Mutating an antibody Fv against an Enterococcus DUF2969 domain-containing protein

The surface that the binder covers is made mostly of the target's strands, together with neighbouring loops and the edge of a helix, and it mixes hydrophobic side chains with polar and charged ones. The target is a DUF2969 domain-containing protein from Enterococcus, possibly a single domain of it, and the binder is an antibody Fv. All structures and binding effects described here are computed and would need confirming by experiment.

Target sequence: MSKKNKDIEVRIEEEQQKVDGQQVIITKLLIGKKEIGRIVPKDSKKFTLEMNSENTGTVKSVEEGIETIIRQWNLAE

Starting design: VH: EVQLVESGGGLIQPGGSLRLSCVVSGFTVSNNLMSWIRQAPGKGLEWVSVITYVGSTYYADSVKGRFTISRDSSQNTLYLQMNSLRAEDTAVYYCARLYPDDSAWGQGTLVTVSS VL: DIQMTQSPSPLSASVGDRVTITCQASQDIDDDLNWYQQKPGKAPKLLIHDASSLQAGVPSRFSGSGSGTDFTFTISSLQPEDIATYYCQQNKKLPWTFGGGTKVEIK

Modelled complex:
């Protein structure tokens, strides 16, 4: 993450949501009240990332997804 | 190959404590929704607890405050700490990955709570 | 919590019979309803998810239908290997509750 923003706290929220006809738990990343990205299970092995309501890639863990979303958000500033 | 192996069951007196373990191979515990489900002898299935990807925990009302689900990613193992055990906790305890189109279950471990 | 009520239990039928099991939710769960089969001494096996979607490798004689609060599981022609207890489970909202089960026997 950027040293400029090291004191910004990212919050994690979890939500049950229906995706492609299946009930899944999604992981949302927020700064304050703004959602900066979300991690959506695709199957038992992979997750898709969404930022600005767009698919921005696939990862193999929620931890990797958190790191990727924070990195991409920092670069966009 | 996916395997889930529960252990730690046994005979315990009411009020006692046990810790169940579930050693997993073929997938990563922390990348999946991991649950405990129990079945009393001759009875139906009862969902007990789940731990989510980020470590949030949820419990059935019947066990809330007495049971704690946890995991150790380095050992790829799921745990259920059971305290203040009661006779009605007597059951076979299964660990499971409950994703709608890709579920996997262990063989279960028996916990008997009896004087 | 969402209660799931299953009927009948038990159920006796002959090989070749059409078997129907019903499951009723205490509140609307859309189609977020799963069906499990459990044979004696074994862990449960998922047969149907989201009310009507068959798992890969599950024989086509198994089917499910319904939405909202009323759900049906059907075996179109009972086979000897279908002797088991069948459970519905809702996954609309935690806690993900099961029905009481229906034991299917050959008479």
């Amino acid at each position: 993450m950027s040293k400029k923003n090291k004191d910004i706290e990212v919050r994690i929220e979890e939500e049950q949501q229906k995706v492609d006809g299946q009930q899944v738990i999604i992981t949302k990343l927020l700064i304050g009240k703004k959602e900066i990205g979300r991690i959506v299970p695709k199957d038992s092995k992979k997750f898709t990332l969404e930022m600005n309501s767009e698919n921005t890639g696939t990862v193999k863990s929620v931890e990797e997804g958190i790191e990727t979303i924070i990195r991409q958000w920092n670069l966009a500033e | 190959e996916v395997q889930l192996v529960e252990s730690g069951g046994g005979l315990i007196q009411p009020g006692g404590s046990l810790r169940l373990s579930c050693v997993v191979s073929g997938f990563t515990v922390s990348n999946n929704l991991m649950s405990w489900i129990r079945q009393a002898p001759g009875k139906g299935l009862e969902w007990v607890s789940v731990i989510t990807y980020v470590g949030s925990t949820y419990y059935a009302d019947s066990v809330k405050g007495r049971f704690t689900i946890s995991r150790d990613s380095s050992q790829n193992t799921l745990y259920l700490q059971m305290n203040s055990l009661r006779a009605e906790d007597t059951a076979v305890y299964y660990c499971a990955r409950l994703y709608p189109d890709d579920s996997a279950w262990g063989q279960g471990t028996l916990v008997t709570v009896s004087s | 919590d969402i209660q799931m009520t299953q009927s009948p239990s038990p159920l006796s039928a002959s090989v070749g019979d059409r078997v129907t099991i019903t499951c009723q939710a205490s509140q609307d769960i859309d189609d977020d309803l799963n069906w499990y089969q459990q044979k004696p001494g074994k862990a449960p096996k998922l047969l149907i998810h989201d009310a009507s979607s068959l798992q890969a490798g599950v024989p086509s004689r198994f089917s499910g239908s319904g939405s909202g609060t009323d759900f049906t599981f059907t075996i179109s022609s009972l086979q000897p290997e279908d002797i088991a207890t069948y459970y519905c489970q809702q996954n609309k909202k935690l806690p993900w509750t099961f029905g009481g089960g229906t034991k299917v026997e050959i008479k």

Numbering is sequential along each chain, rather than by an antibody scheme. Binder residues are marked heavy or light, and each trial is built on and compared with the best design so far.

The first trial, light p.Asp31Ser, replaces a CDR-L1 aspartate that forms a salt bridge with target Lys18. The mutation is predicted to improve binding and is carried forward. Serine hydrogen-bonds to Lys18, while light Asp50 gains a salt bridge to that lysine and a contact with target Gly21. With light Asp32 also nearby, removing one negative charge may let the remaining carboxylates arrange themselves better.

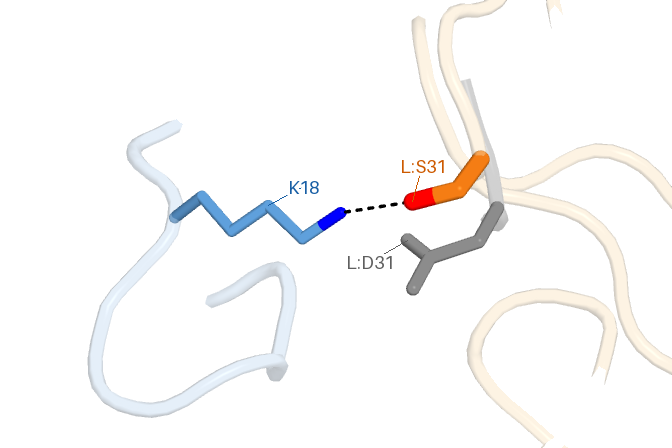
Light p.Asp31Ser beside target Lys18, with the old side chain gray, the new one orange and the target's residues blue. Throughout, dashed lines are the polar contacts of just the one model drawn; a bond that most other predictions lack is treated as absent in the text.

Heavy p.Asn32Gln lengthens a CDR-H1 side chain that rests against target Ser44 and hydrogen-bonds to its backbone. Predicted binding is essentially unchanged, and asparagine stays. Glutamine makes the same contacts, so either amide seems able to reach this loop.

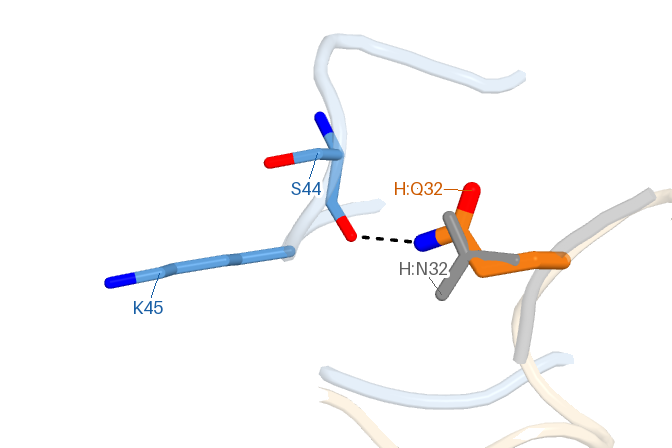
Heavy p.Asn32Gln with target Ser44 and Lys45.

In CDR-H2, heavy p.Thr52Val removes a hydroxyl from a residue that touches and hydrogen-bonds to target Glu14. This is predicted to impair binding and is set aside. Valine touches Glu14 and target Ile25, but such a small side chain probably buries too little surface to repay the lost hydrogen bond.

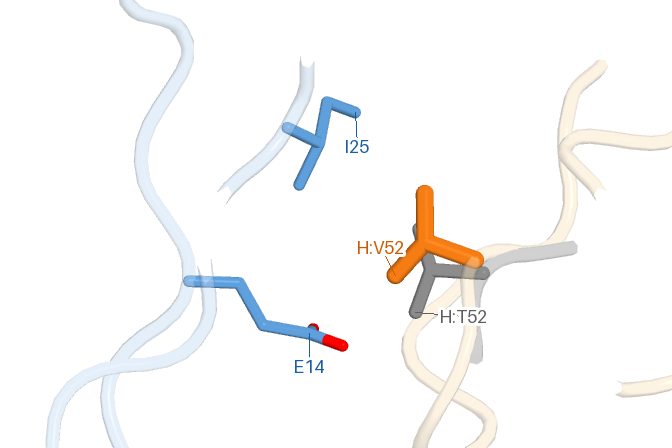
Heavy p.Thr52Val with target Glu14 and Ile25.

Heavy p.Tyr53Leu alters the next residue, whose ring lies among target Ile25, Pro41, Phe47 and Val62. The mutation is predicted to destabilize the complex, so tyrosine remains. Leucine keeps Phe47 and Val62 but loses Ile25 and Pro41, and a new contact between heavy Val54 and target Thr27 does not compensate. The smaller side chain apparently cannot span this hydrophobic patch.

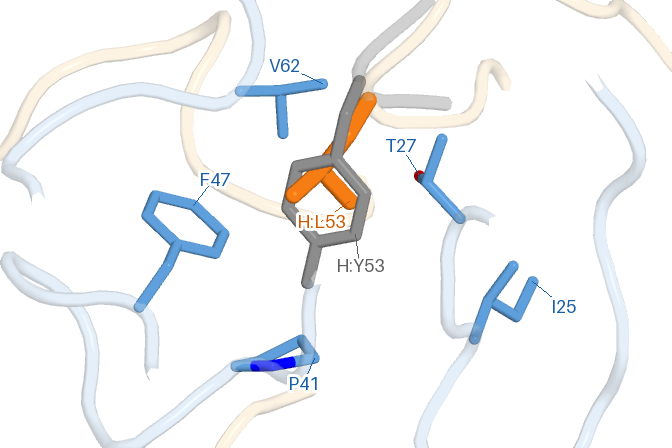
Heavy p.Tyr53Leu among target Ile25, Thr27, Pro41, Phe47 and Val62.

Heavy p.Thr52Tyr puts an aromatic ring in place of the threonine that hydrogen-bonds to target Glu14. It is predicted to stabilize the complex and joins the best design so far. Tyrosine lies against Glu14 and target Ile25, and the backbones of heavy Tyr53, Val54 and Ser56 gain hydrogen bonds to Glu14. The ring may hold the glutamate where the loop's backbone can cradle it, more than replacing the threonine's bond.

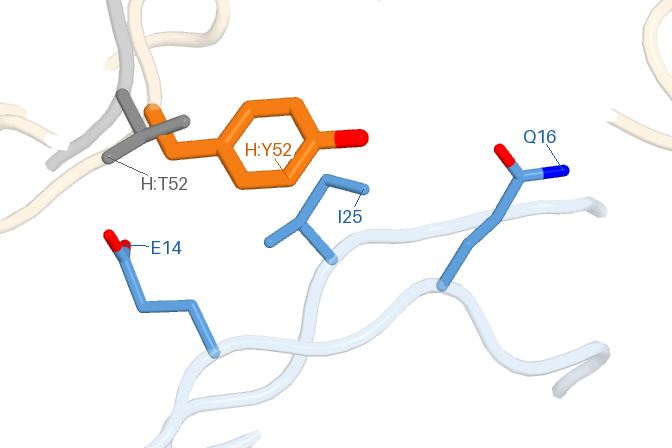
Heavy p.Thr52Tyr with target Glu14, Gln16 and Ile25.

Heavy p.Tyr52Ser exchanges that ring, with its contacts to target Glu14 and Ile25, for a small polar group. The change is predicted to impair binding severely, and tyrosine is retained. Serine hydrogen-bonds to Glu14, but the Ile25 contact and the newly gained backbone bonds disappear. This supports the idea that the ring organizes the loop around the glutamate.

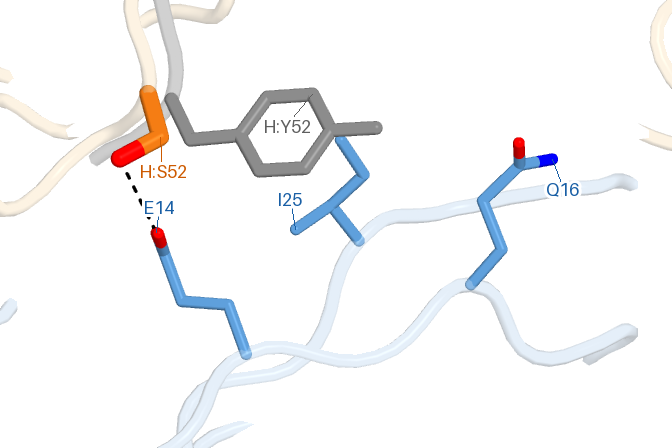
Heavy p.Tyr52Ser with target Glu14, Gln16 and Ile25.

Heavy p.Val54Ile enlarges a residue that touches target Ile12 and Glu14 and bonds to the latter through its backbone. No clear change in binding is predicted, and valine stays. Isoleucine preserves these contacts, although heavy Ser56 loses its backbone bond to Glu14. The extra carbon seems to add little useful burial.

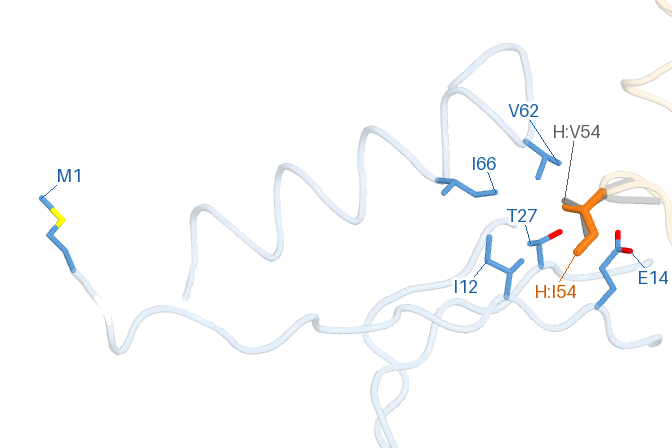
Heavy p.Val54Ile with target residues including Ile12, Glu14, Thr27, Val62 and Ile66.

Heavy p.Asn31Asp places a charge in CDR-H1, where asparagine contacts target Phe47 and Ser61 and hydrogen-bonds to the backbone of target Lys60. The complex is predicted to be about as stable, and the mutation is not adopted. Aspartate keeps only Ser61, while heavy Tyr99 gains a hydrogen bond to target Gln22 and a contact with target Pro41. The gains may offset the losses.

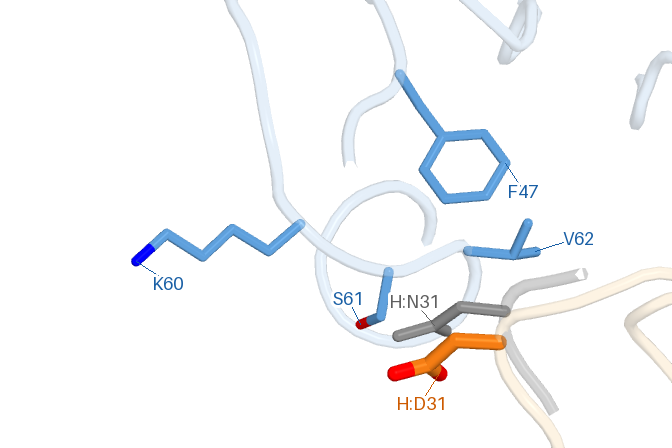
Heavy p.Asn31Asp with target Phe47, Lys60, Ser61 and Val62.

Heavy p.Asp102Asn neutralizes a CDR-H3 residue that has no consistent contact with the target. Predicted binding stays level, so aspartate remains. Asparagine only grazes target Ser44, and the position is probably too peripheral for its charge to matter much.

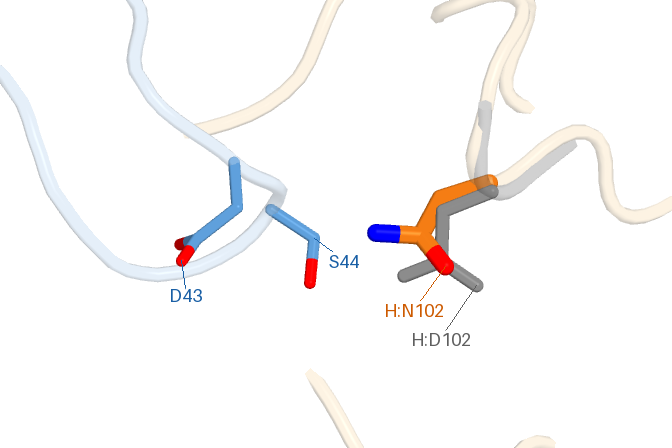
Heavy p.Asp102Asn near target Asp43 and Ser44.

Heavy p.Tyr52Phe takes the hydroxyl off the ring lying against target Glu14 and Ile25. The effect on binding is predicted to be negligible, and tyrosine stays. Phenylalanine keeps both contacts, and light Trp96 gains one with target Gln16. The ring itself therefore seems to supply the benefit at this position.

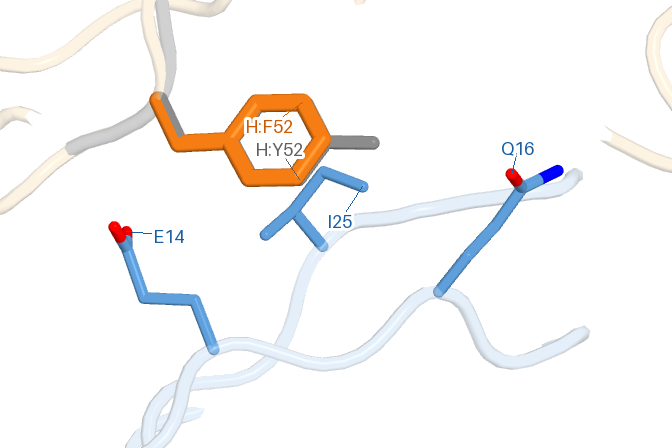
Heavy p.Tyr52Phe with target Glu14, Gln16 and Ile25.

Heavy p.Tyr99Trp enlarges a CDR-H3 aromatic residue that, in the best design so far, touches only target Val24. The mutation is predicted to improve binding and is carried forward. Tryptophan reaches across target Gln16, Gln23, Val24 and Ile25. Heavy Pro100 also gains contacts with target Gln22 and Val24, and light framework His49 hydrogen-bonds to Gln22. The broader ring probably covers the strands more fully and settles its neighbours against them.

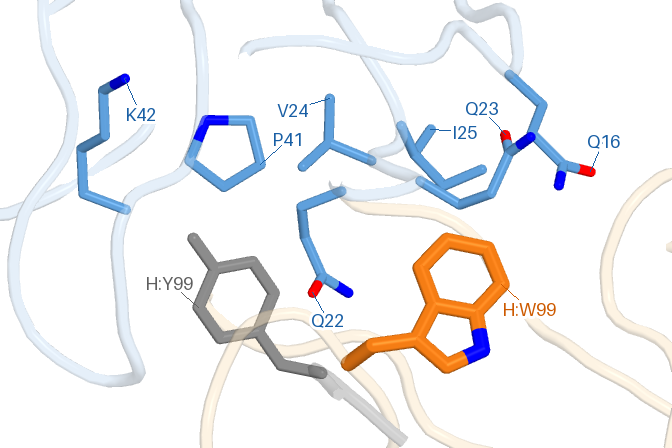
Heavy p.Tyr99Trp with target residues including Gln16, Gln22, Gln23, Val24 and Ile25.

Light p.Asp32Phe replaces a CDR-L1 aspartate that lies against target Lys18 and Gln23, forming a salt bridge with the former and a hydrogen bond with the latter. This is predicted to destabilize the complex greatly and is discarded. Phenylalanine touches both residues but can make neither bond. Heavy Trp99 also loses target Gln16 and Ile25, and heavy Ser56 its backbone bond to target Glu14, suggesting that the aspartate helps position the wider interface.

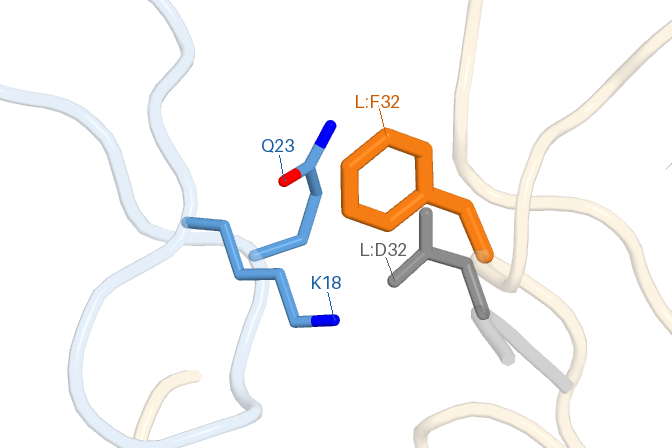
Light p.Asp32Phe with target Lys18 and Gln23.

Heavy p.Tyr52Arg substitutes a positive side chain for the ring next to target Glu14 and Ile25. Binding is predicted to be strongly impaired, so tyrosine remains. Arginine touches only Ile25 and forms no salt bridge with Glu14. Heavy Ser56 loses its backbone bond to Glu14, and heavy Trp99 loses target Gln16 and Val24. A flexible, charged chain is probably a poor replacement for the ring's rigid support.

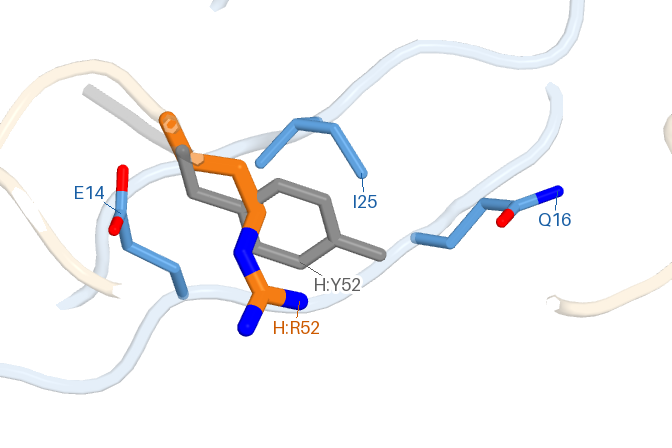
Heavy p.Tyr52Arg with target Glu14, Gln16 and Ile25.

Heavy p.Gly55Thr adds a side chain to a CDR-H2 residue whose backbone hydrogen-bonds to target Glu14. The predicted stability of the complex is much the same, and glycine stays. The bond survives, presumably because it needs only the backbone. Heavy Ser56 gains a contact with Glu14, while heavy Asp101 loses one with target Ser44.

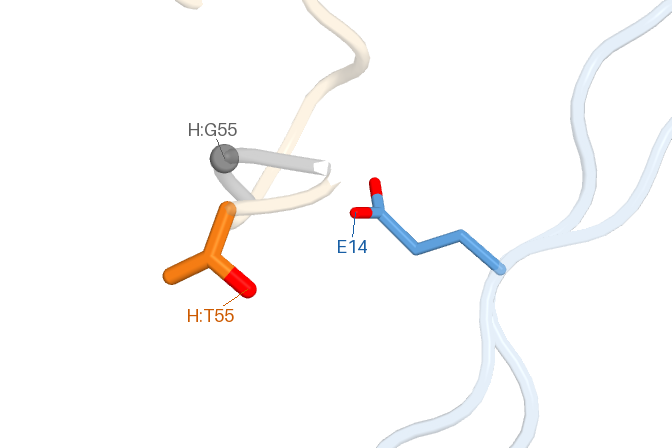
Heavy p.Gly55Thr with target Glu14.

Light p.Ser31Trp swaps the serine that hydrogen-bonds to target Lys18 for a bulky ring. It is predicted to leave binding about the same and is not kept. Tryptophan rests on Lys18 and target Gly21 and bonds to the glycine's backbone, while light Asp30 gains a salt bridge to Lys18. Possibly balancing this, heavy Pro100 and light His49 lose target Gln22, and light Asp32 fits less closely against Lys18.

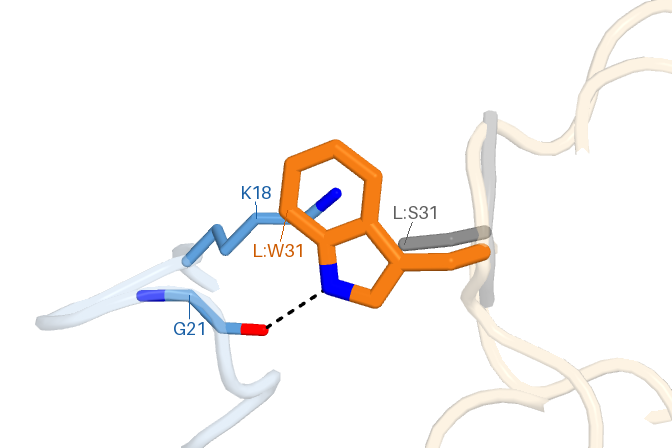
Light p.Ser31Trp with target Lys18 and Gly21.

Light p.Ser31Asn offers an amide in place of the same hydroxyl bonded to target Lys18. The prediction shows no appreciable difference in binding, and serine stays. Asparagine keeps the hydrogen bond, with the same losses at neighbouring residues seen with tryptophan. Since these uncharged residues perform alike, the earlier gain here probably comes from removing the aspartate's charge.

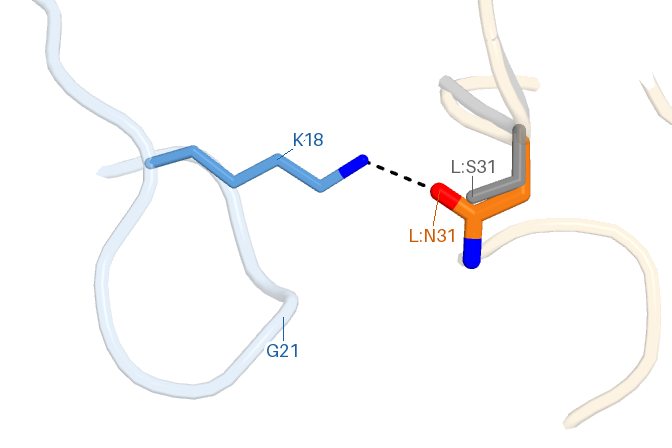
Light p.Ser31Asn with target Lys18 and Gly21.

Light p.Lys92Tyr changes a CDR-L3 residue that hydrogen-bonds to target Gln16 through its backbone. The mutation is predicted to be neutral for binding, and lysine remains. Tyrosine only brushes Gln16 and target Gln23, while the backbone of heavy Pro100 gains a bond to target Gln22. Neither side chain appears to contribute much.

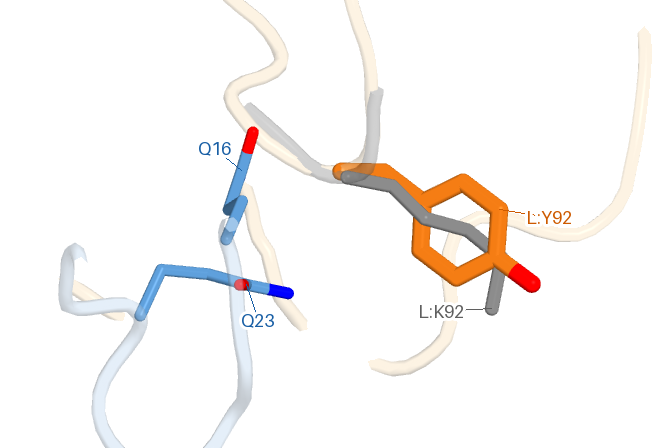
Light p.Lys92Tyr with target Gln16 and Gln23.

Heavy p.Asp101Thr replaces a CDR-H3 aspartate that touches target Asp43, despite their like charges, and target Ser44, to whose side chain and backbone it hydrogen-bonds. Predicted binding hardly moves, so aspartate stays. Threonine touches both residues without the bonds, and relief of the repulsion may cancel their loss. Elsewhere, heavy Pro100 trades a contact with target Lys42 for a backbone bond to target Gln22, while light His49 loses its bond to Gln22.

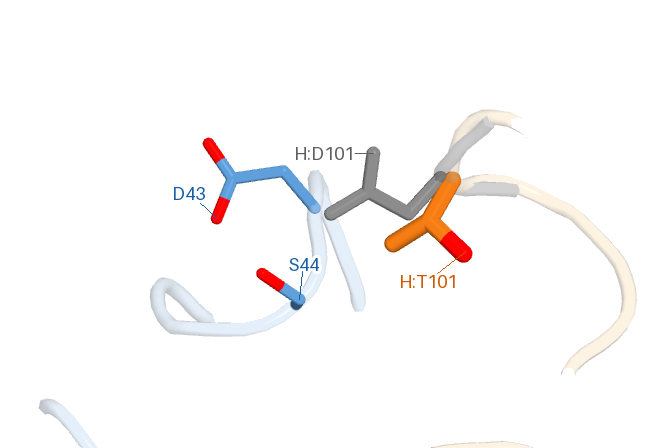
Heavy p.Asp101Thr with target Asp43 and Ser44.

The best design overall combines light p.Asp31Ser, heavy p.Thr52Tyr and heavy p.Tyr99Trp, and is predicted to bind far better than the starting design.

Final design: VH: EVQLVESGGGLIQPGGSLRLSCVVSGFTVSNNLMSWIRQAPGKGLEWVSVIYYVGSTYYADSVKGRFTISRDSSQNTLYLQMNSLRAEDTAVYYCARLWPDDSAWGQGTLVTVSS VL: DIQMTQSPSPLSASVGDRVTITCQASQDIDSDLNWYQQKPGKAPKLLIHDASSLQAGVPSRFSGSGSGTDFTFTISSLQPEDIATYYCQQNKKLPWTFGGGTKVEIK

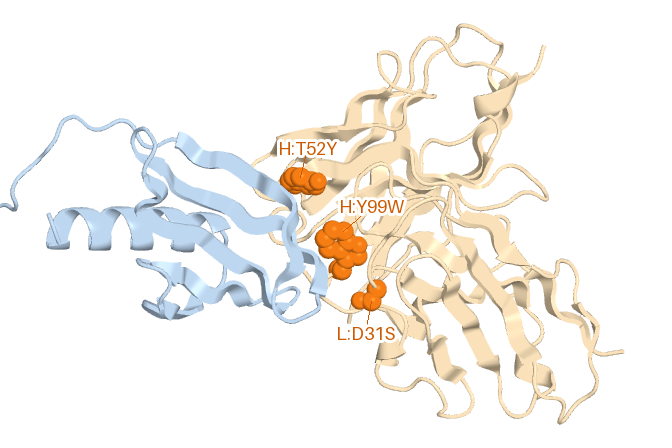
The whole final complex, with the target pale blue, the binder pale orange and the side chains that differ from the start as orange spheres.

Against this target, the predictions favor aromatic side chains gathered around target Ile25, with polar anchors on either side. Heavy position 52 suits tyrosine or phenylalanine, beside a CDR-H2 backbone that hydrogen-bonds to target Glu14. Heavy Tyr53 spans the hydrophobic patch of target Ile25, Pro41, Phe47 and Val62, and tryptophan at heavy position 99 covers target Gln16 and the strand from Gln23 to Ile25. Around target Lys18, the favored arrangement keeps light Asp32 and Asp50 as salt-bridge partners, with an uncharged residue at light position 31.

The predictions argue against small or positively charged residues at heavy position 52, leucine in place of heavy Tyr53, and a hydrophobic ring in place of light Asp32. The substitutions tried at heavy positions 31, 32, 54, 55, 101 and 102 and light position 92 are tolerated, but offer no clear gain in predicted binding.